# Editing a helical minibinder against Cse2/CasB

A methionine, the second of an adjacent pair, offers a flexible, greasy side chain in a site otherwise rich in arginine. The site belongs to the target, the bacterial type I-E CRISPR-associated protein Cse2/CasB, and the binder is a 77-residue minibinder that meets it with two helices. Every structure and every effect on binding described here is a computational prediction, not a measurement.

Target sequence: MSNDFSIKRFVNSKIRGLGGSDPSNISPTNRALLAQLRQSISAEPGTVPAVWSATLEGLPDFEGESYRLRVERAVHMVLTQFAMHQQSRSEAMHKEGIPFGQAVRQLAYRMDKERMMETPIYKRFTAMCLSTSIPGLAAHARGIISQLRSEKIPFDYAQFAQDLLDFQQANKTRAVIRRWGRDFSRVTKSDNENITEGDSE

Starting binder: MKKKKRKKLKKELKKVQKKFEKKEKKLFKKLFKLHRKPKGKSKKDKEKIEKLQDKIAKAFDKFIDKVFKIRKKLKKA

The methionine is Met117, and like it, every residue numbered above 100 belongs to the target. Each mutant is made from, and compared with, the parent sequence, meaning the best design so far.

## 1. What does D65N do to the second helix?

The binder's Asp65 forms a salt bridge with the target's Arg174. Swapping the acid for its amide is predicted to diminish binding, and the edit is dropped. The mutant cannot be placed on the target with confidence. Asparagine has a similar shape but no charge, so the ion pair probably helps position this helix.

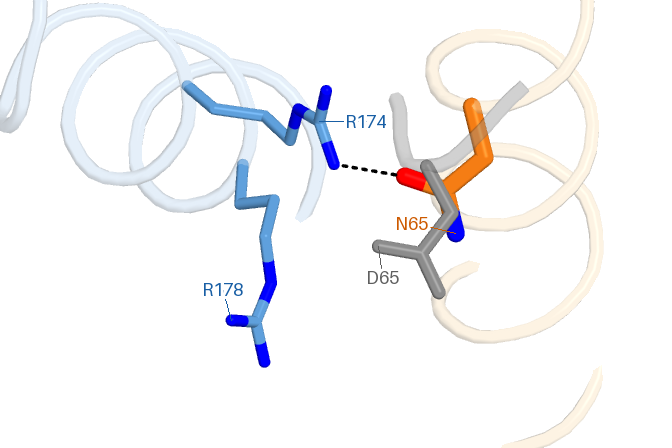
D65N near Arg174 and Arg178, with the old side chain in gray, the new one in orange and target residues in blue. In every panel, a dashed line is a polar contact in that particular model; the text counts only contacts that most of the models share.

## 2. How does E24Q fare beside the methionine?

Glu24, in the binder's first helix, rests against Met117. The mutant is a better predicted binder and becomes the parent sequence. Gln24 keeps that contact, while elsewhere His35 reaches Asn192, Lys25 leaves Met117 and Gln53 leaves Val187. Glutamine has the same reach without the charge, which may suit a nonpolar partner next to the acidic Glu118.

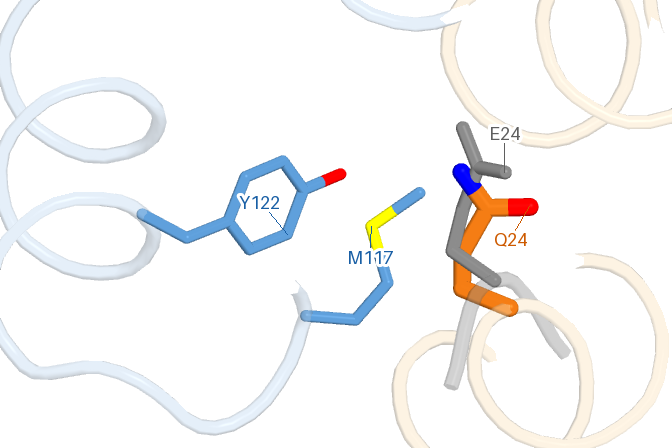
E24Q with the target's Met117 and Tyr122.

## 3. What follows when F32Y adds a hydroxyl?

Phe32, in the first helix, lies against the target's loop residues Lys113 and Glu114. The edit is predicted to be deleterious and is not kept. Tyr32 meets Tyr109 instead, and His35 loses Asn192. The hydroxyl may be awkward to accommodate where a plain ring fits.

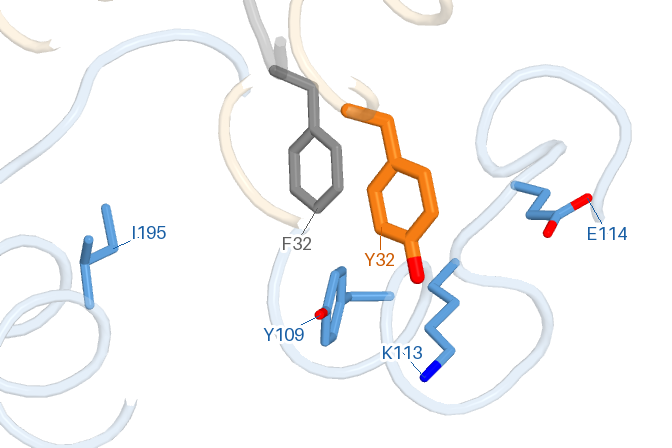
F32Y among the target's Tyr109, Lys113, Glu114 and Ile195.

## 4. What do F28L and R36I do together?

In the first helix, Phe28 touches Met116 and Met117, and Arg36 sits near the like-charged Lys113. This mutant is a much poorer predicted binder, so both edits are discarded. No reliable binding arrangement emerges. Leucine may cover the methionines less well than a ring, but the two edits cannot be judged separately here.

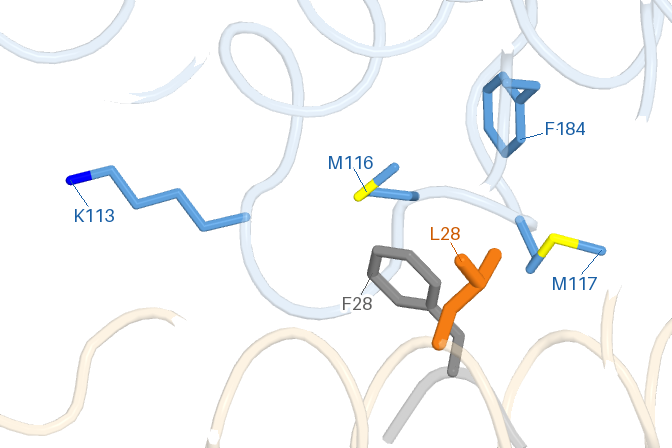
F28L with the target's Lys113, Met116, Met117 and Phe184.

## 5. What about R36K by itself?

Arg36 holds its positive charge close to the target's Lys113, and lysine is positive too. The edit is predicted to be neutral, leaving the parent sequence unchanged. Lys36 finds no lasting partner, and His35 slips off Asn192. Arginine's particular shape seems to contribute little here.

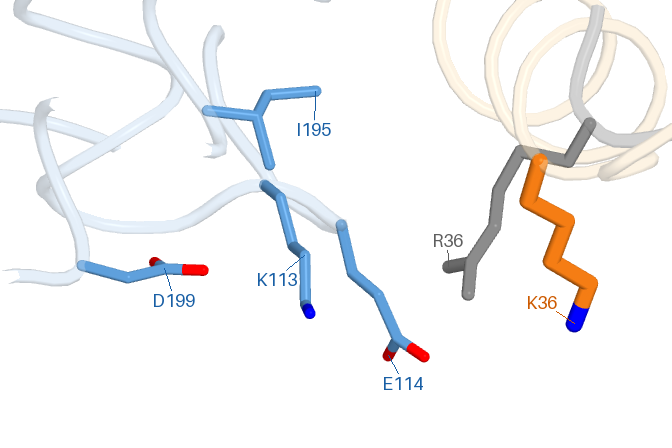
R36K near the target's Lys113, Glu114, Ile195 and Asp199.

## 6. How does R71I play out late in the second helix?

Arg71 donates a hydrogen bond to the backbone of the target's Leu130. Isoleucine is predicted to diminish binding sharply and is rejected. It only grazes Leu130 and Thr132. A short, branched hydrocarbon has neither arginine's reach nor its donor groups, which likely explains the loss.

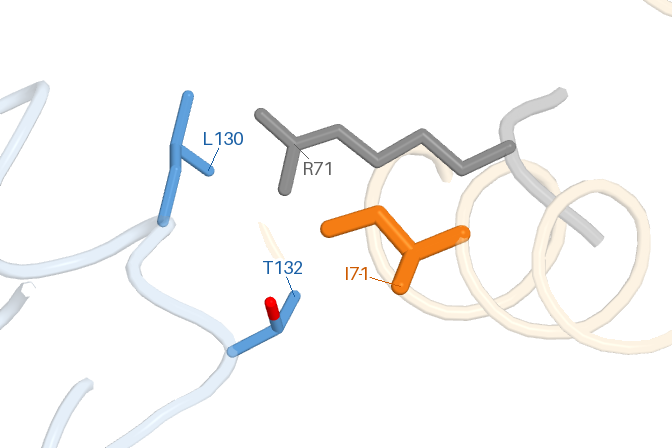
R71I beside the target's Leu130 and Thr132.

## 7. What comes of pairing D61K with I64R?

In the second helix, Asp61 forms a salt bridge with Arg178, while Ile64 nestles against Leu130, Arg174 and Ile177. The pair is predicted to be strongly deleterious, and neither edit stays. The model settles on no dependable placement. Both edits bring positive charge toward target arginines, and one also replaces a hydrophobic contact, so either could be responsible.

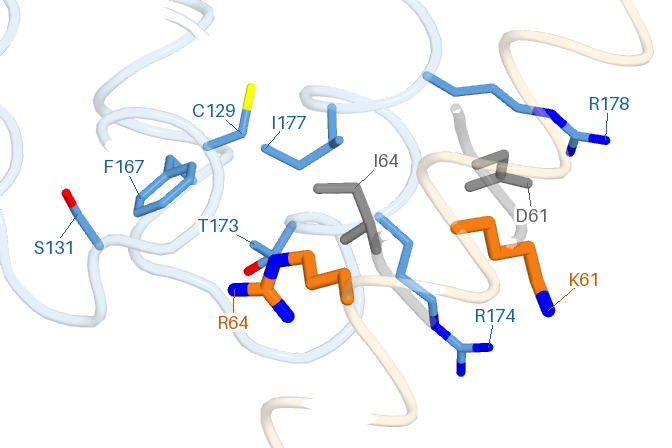
I64R and D61K with nearby target residues, including Cys129, Arg174, Ile177 and Arg178.

## 8. What is the effect of Q24D?

The binder's Gln24 leans on Met117. With aspartate there, the mutant is a far poorer predicted binder, so glutamine remains. Asp24 hydrogen-bonds to Tyr122 but gives up the methionine. Taken with the starting glutamate, this suggests that the position prefers a longer, uncharged side chain, and that a new hydrogen bond need not repay lost packing.

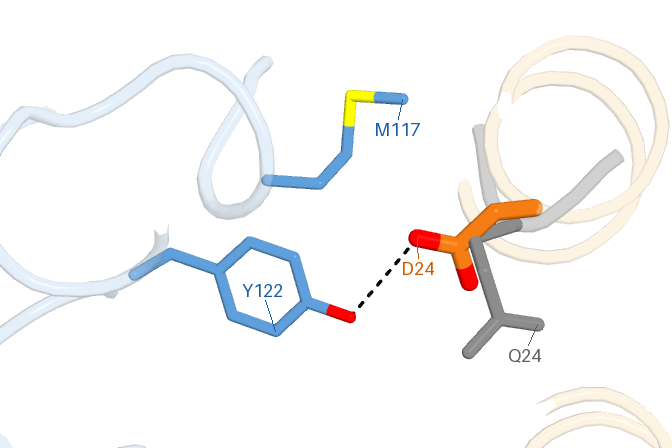
Q24D with the target's Met117 and Tyr122.

## 9. How do Q53R and V67F fare as a pair?

Both sit in the second helix, where Gln53 makes a backbone hydrogen bond with Ser185 and touches Arg186, and Val67 contacts Leu130. Together the edits are predicted to diminish binding greatly, and they are set aside. The mutant's position on the target is uncertain. Repulsion from Arg186 or crowding at Leu130 could be the cause, but neither is tested alone.

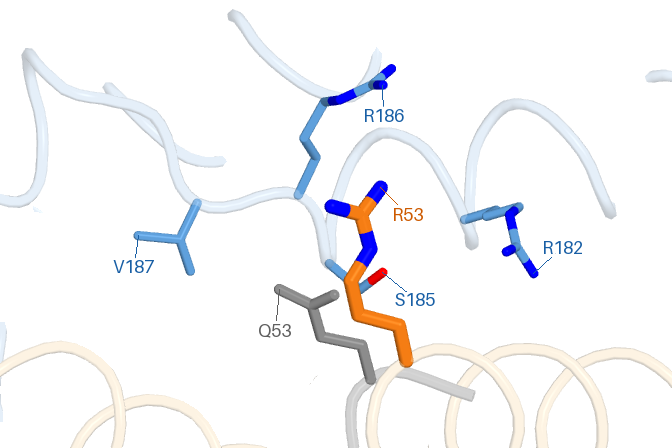
Q53R near the target's Arg182, Ser185, Arg186 and Val187.

## 10. What does K25H change?

Lys25, in the first helix, lies against the target's Glu118 and forms a salt bridge with it. Predicted binding is essentially unchanged, and the edit is not adopted. His25 merely brushes Glu114, Arg115 and Met117, while Phe28 gains Phe184 and Ser185, and Phe32 trades Lys113 for Met116. The salt bridge may be worth little, or the new ring contacts may offset its loss.

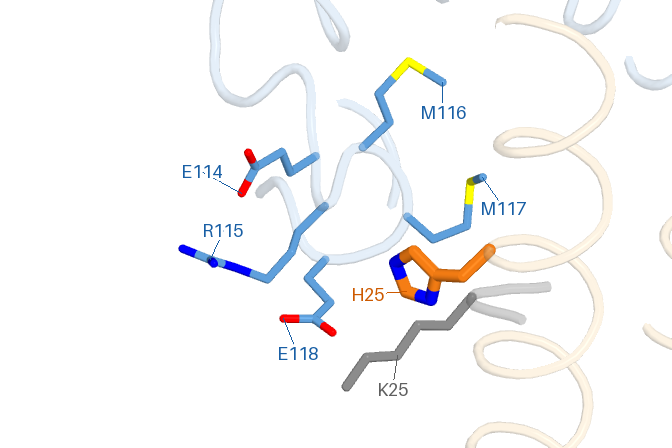
K25H alongside the target's stretch from Glu114 to Glu118.

## 11. What happens with F68L?

Phe68, in the second helix, sits against the target's Leu130. Leucine is predicted to boost binding and joins the parent sequence. Leu68 keeps the same partner, but the binder shifts: Phe28 gains Phe184 and Ser185, Lys25 comes away from Glu118, and Glu21 approaches that like charge. The smaller side chain may let the helices seat more comfortably, though its own contacts do not explain the gain.

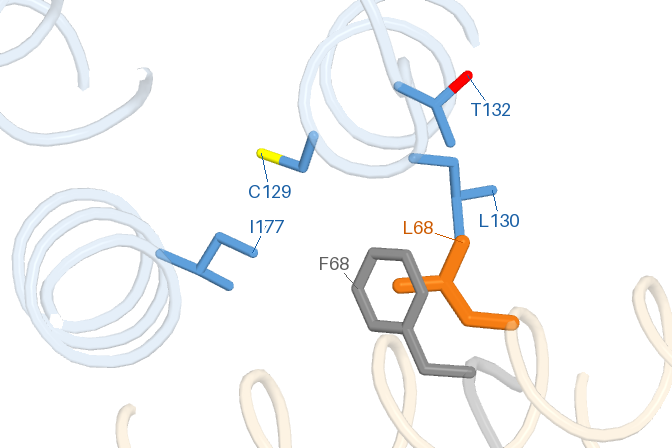
F68L with the target's Cys129, Leu130, Thr132 and Ile177.

## 12. What does trimming a carbon with I64V do?

The binder's Ile64 fits against Cys129, Leu130 and Ile177. This small edit is predicted to be highly deleterious and is abandoned. Val64 still meets Leu130 and Ile177 but no longer reaches Cys129. The missing carbon probably leaves a gap in a closely fitted hydrophobic patch.

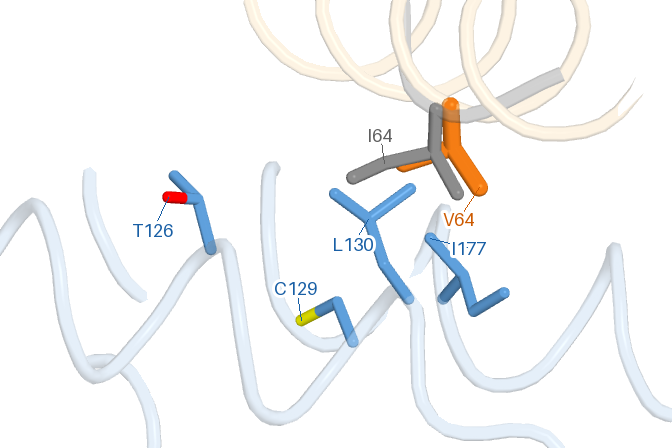
I64V among the target's Thr126, Cys129, Leu130 and Ile177.

## 13. How do K25Q and D61Q work out together?

In the current parent sequence, Lys25 only skims Glu114, Arg115 and Met117, while Asp61 forms salt bridges with Arg174 and Arg178. The double mutant is a better predicted binder, and both edits are carried forward. Gln25 lies against Arg115 and hydrogen-bonds to Glu118. Gln61 rests along both of its arginine neighbors and hydrogen-bonds to the backbone of Arg174. Elsewhere, Glu21 gains Met117 and Lys58 gains Arg178. Glutamine's mix of packing and hydrogen bonding may outweigh the lost ion pairs, but neither edit can be credited alone.

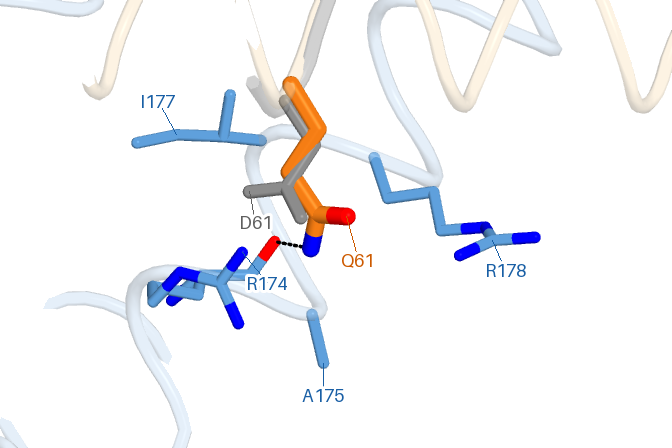
D61Q with the target's Arg174, Ala175, Ile177 and Arg178.

## 14. What is the result of H35V?

His35, late in the first helix, contacts the target's loop residue Val187. Valine is predicted to be neutral, and histidine stays. Val35 keeps the contact, and Arg36 picks up a hydrogen bond to Tyr109. Simple packing seems to be enough here, and either side chain supplies it.

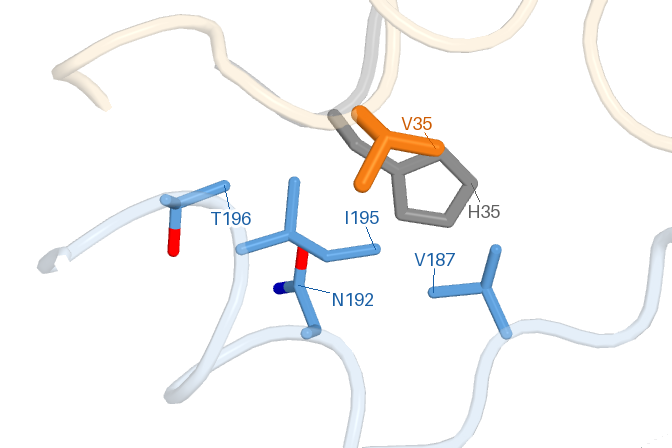
H35V near the target's Val187, Asn192, Ile195 and Thr196.

## 15. What does exchanging rings with F28H do?

The binder's Phe28 now spans Met116, Met117, Phe184 and Ser185. The histidine mutant is a much poorer predicted binder and is rejected. His28 retains only Met117 and Phe184, while Gln25 loses its bond to Glu118, Glu21 leaves Met117 and Phe32 leaves Met116. A smaller, more polar ring probably fills this hydrophobic spot poorly, consistent with the earlier mutant containing F28L.

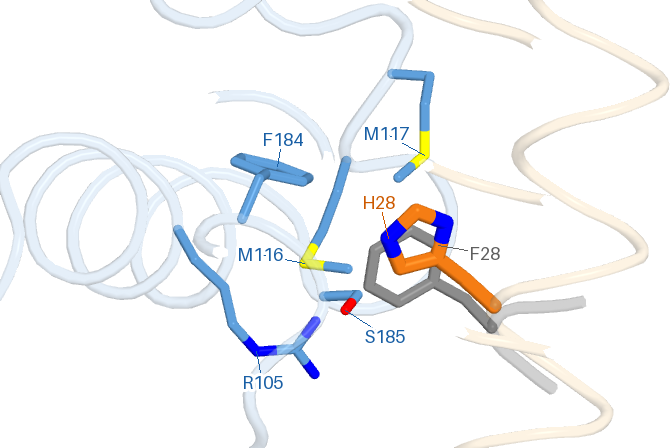
F28H among the target's Arg105, Met116, Met117, Phe184 and Ser185.

## 16. What does P38K do in the loop?

Pro38, in the loop between the binder's helices, makes only glancing contact with Asp199 and Glu201. The edit has no appreciable predicted effect and is not kept. Despite its complementary charge, Lys38 forms no stable contact, perhaps because this region is too mobile to hold an ion pair.

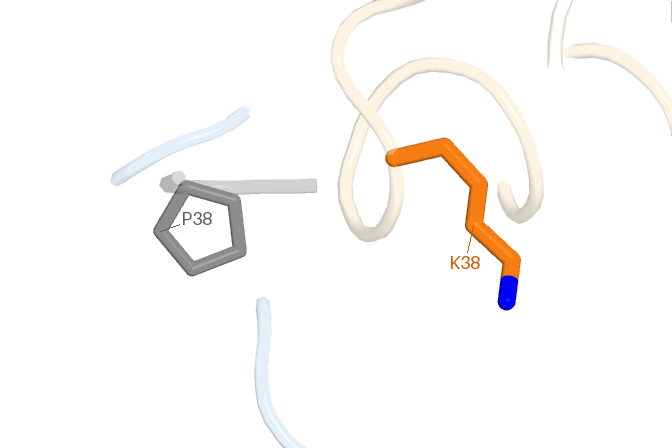
P38K, with the old binder laid onto the new pose and no target residue close enough to draw.

## 17. What do F32Y and A57S do in combination?

Phe32 now touches Tyr109, Met116 and Val187, and Ala57, in the second helix, lies against Arg178 and Arg182. The combination is predicted to diminish binding, so neither edit is retained. Tyr32 keeps the ring's partners and adds a hydrogen bond to Arg105. Ser57 keeps only Arg182, while Lys58 loses Arg178 and Gln61 loses its bond to the Arg174 backbone. The second helix may be loosening, but F32Y was also unfavorable alone, so serine cannot be singled out.

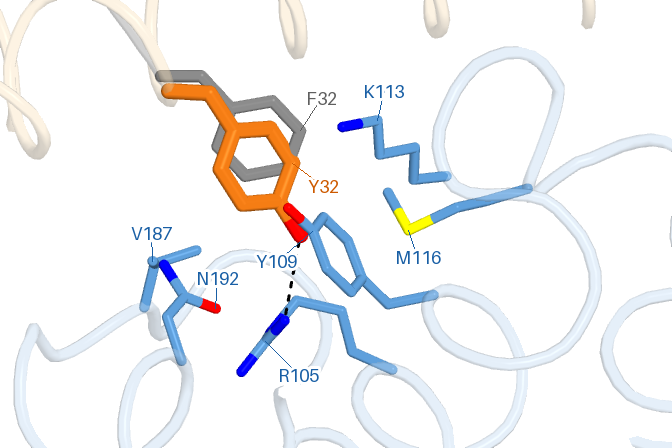
F32Y with nearby target residues, including Arg105, Tyr109, Met116 and Val187.

## Which design comes out on top?

The best design carries E24Q, K25Q, D61Q and F68L. It is a far better predicted binder than the starting design, and its interface is modelled with confidence.

Final binder: MKKKKRKKLKKELKKVQKKFEKKQQKLFKKLFKLHRKPKGKSKKDKEKIEKLQDKIAKAFQKFIDKVLKIRKKLKKA

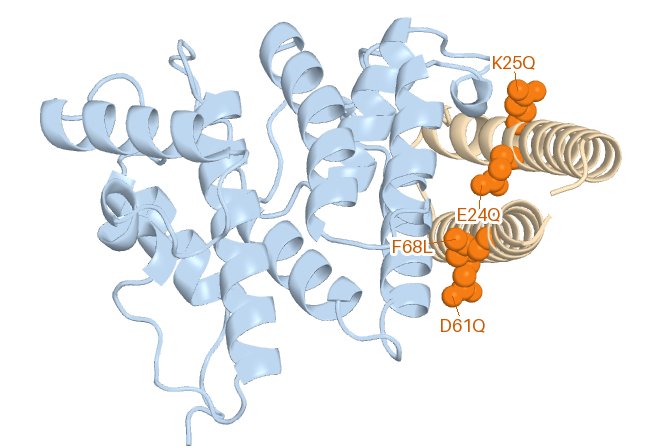
The whole final complex, with the target in pale blue, the binder in pale orange and side chains that differ from the start as orange spheres.

## What does this target want from a binder?

The predictions favor close hydrophobic fit in two places. On the binder's first helix, they favor Phe28 against Met116, Met117 and Phe184, with phenylalanine rather than tyrosine at position 32. On the second, they favor Ile64 against Cys129, Leu130 and Ile177, with leucine rather than phenylalanine at 68. Phe60 also makes broad contact, from Tyr122 to Gly181, but is never varied.

Around these patches, the predictions favor glutamine at 24 beside Met117 and, as a pair, glutamines at 25 and 61. They also favor an acid at 65 opposite Arg174 and the long Arg71 beside Leu130, although its backbone hydrogen bond is absent from the final model. Positions 35, 36 and 38 tolerate the single edits tried.

The changes to avoid are a smaller or more polar side chain at 28 or 64, an acid at 24, loss of the charge at 65 and isoleucine at 71. On the weaker evidence of paired edits, the predictions also discourage adding positive charge opposite the target's arginines.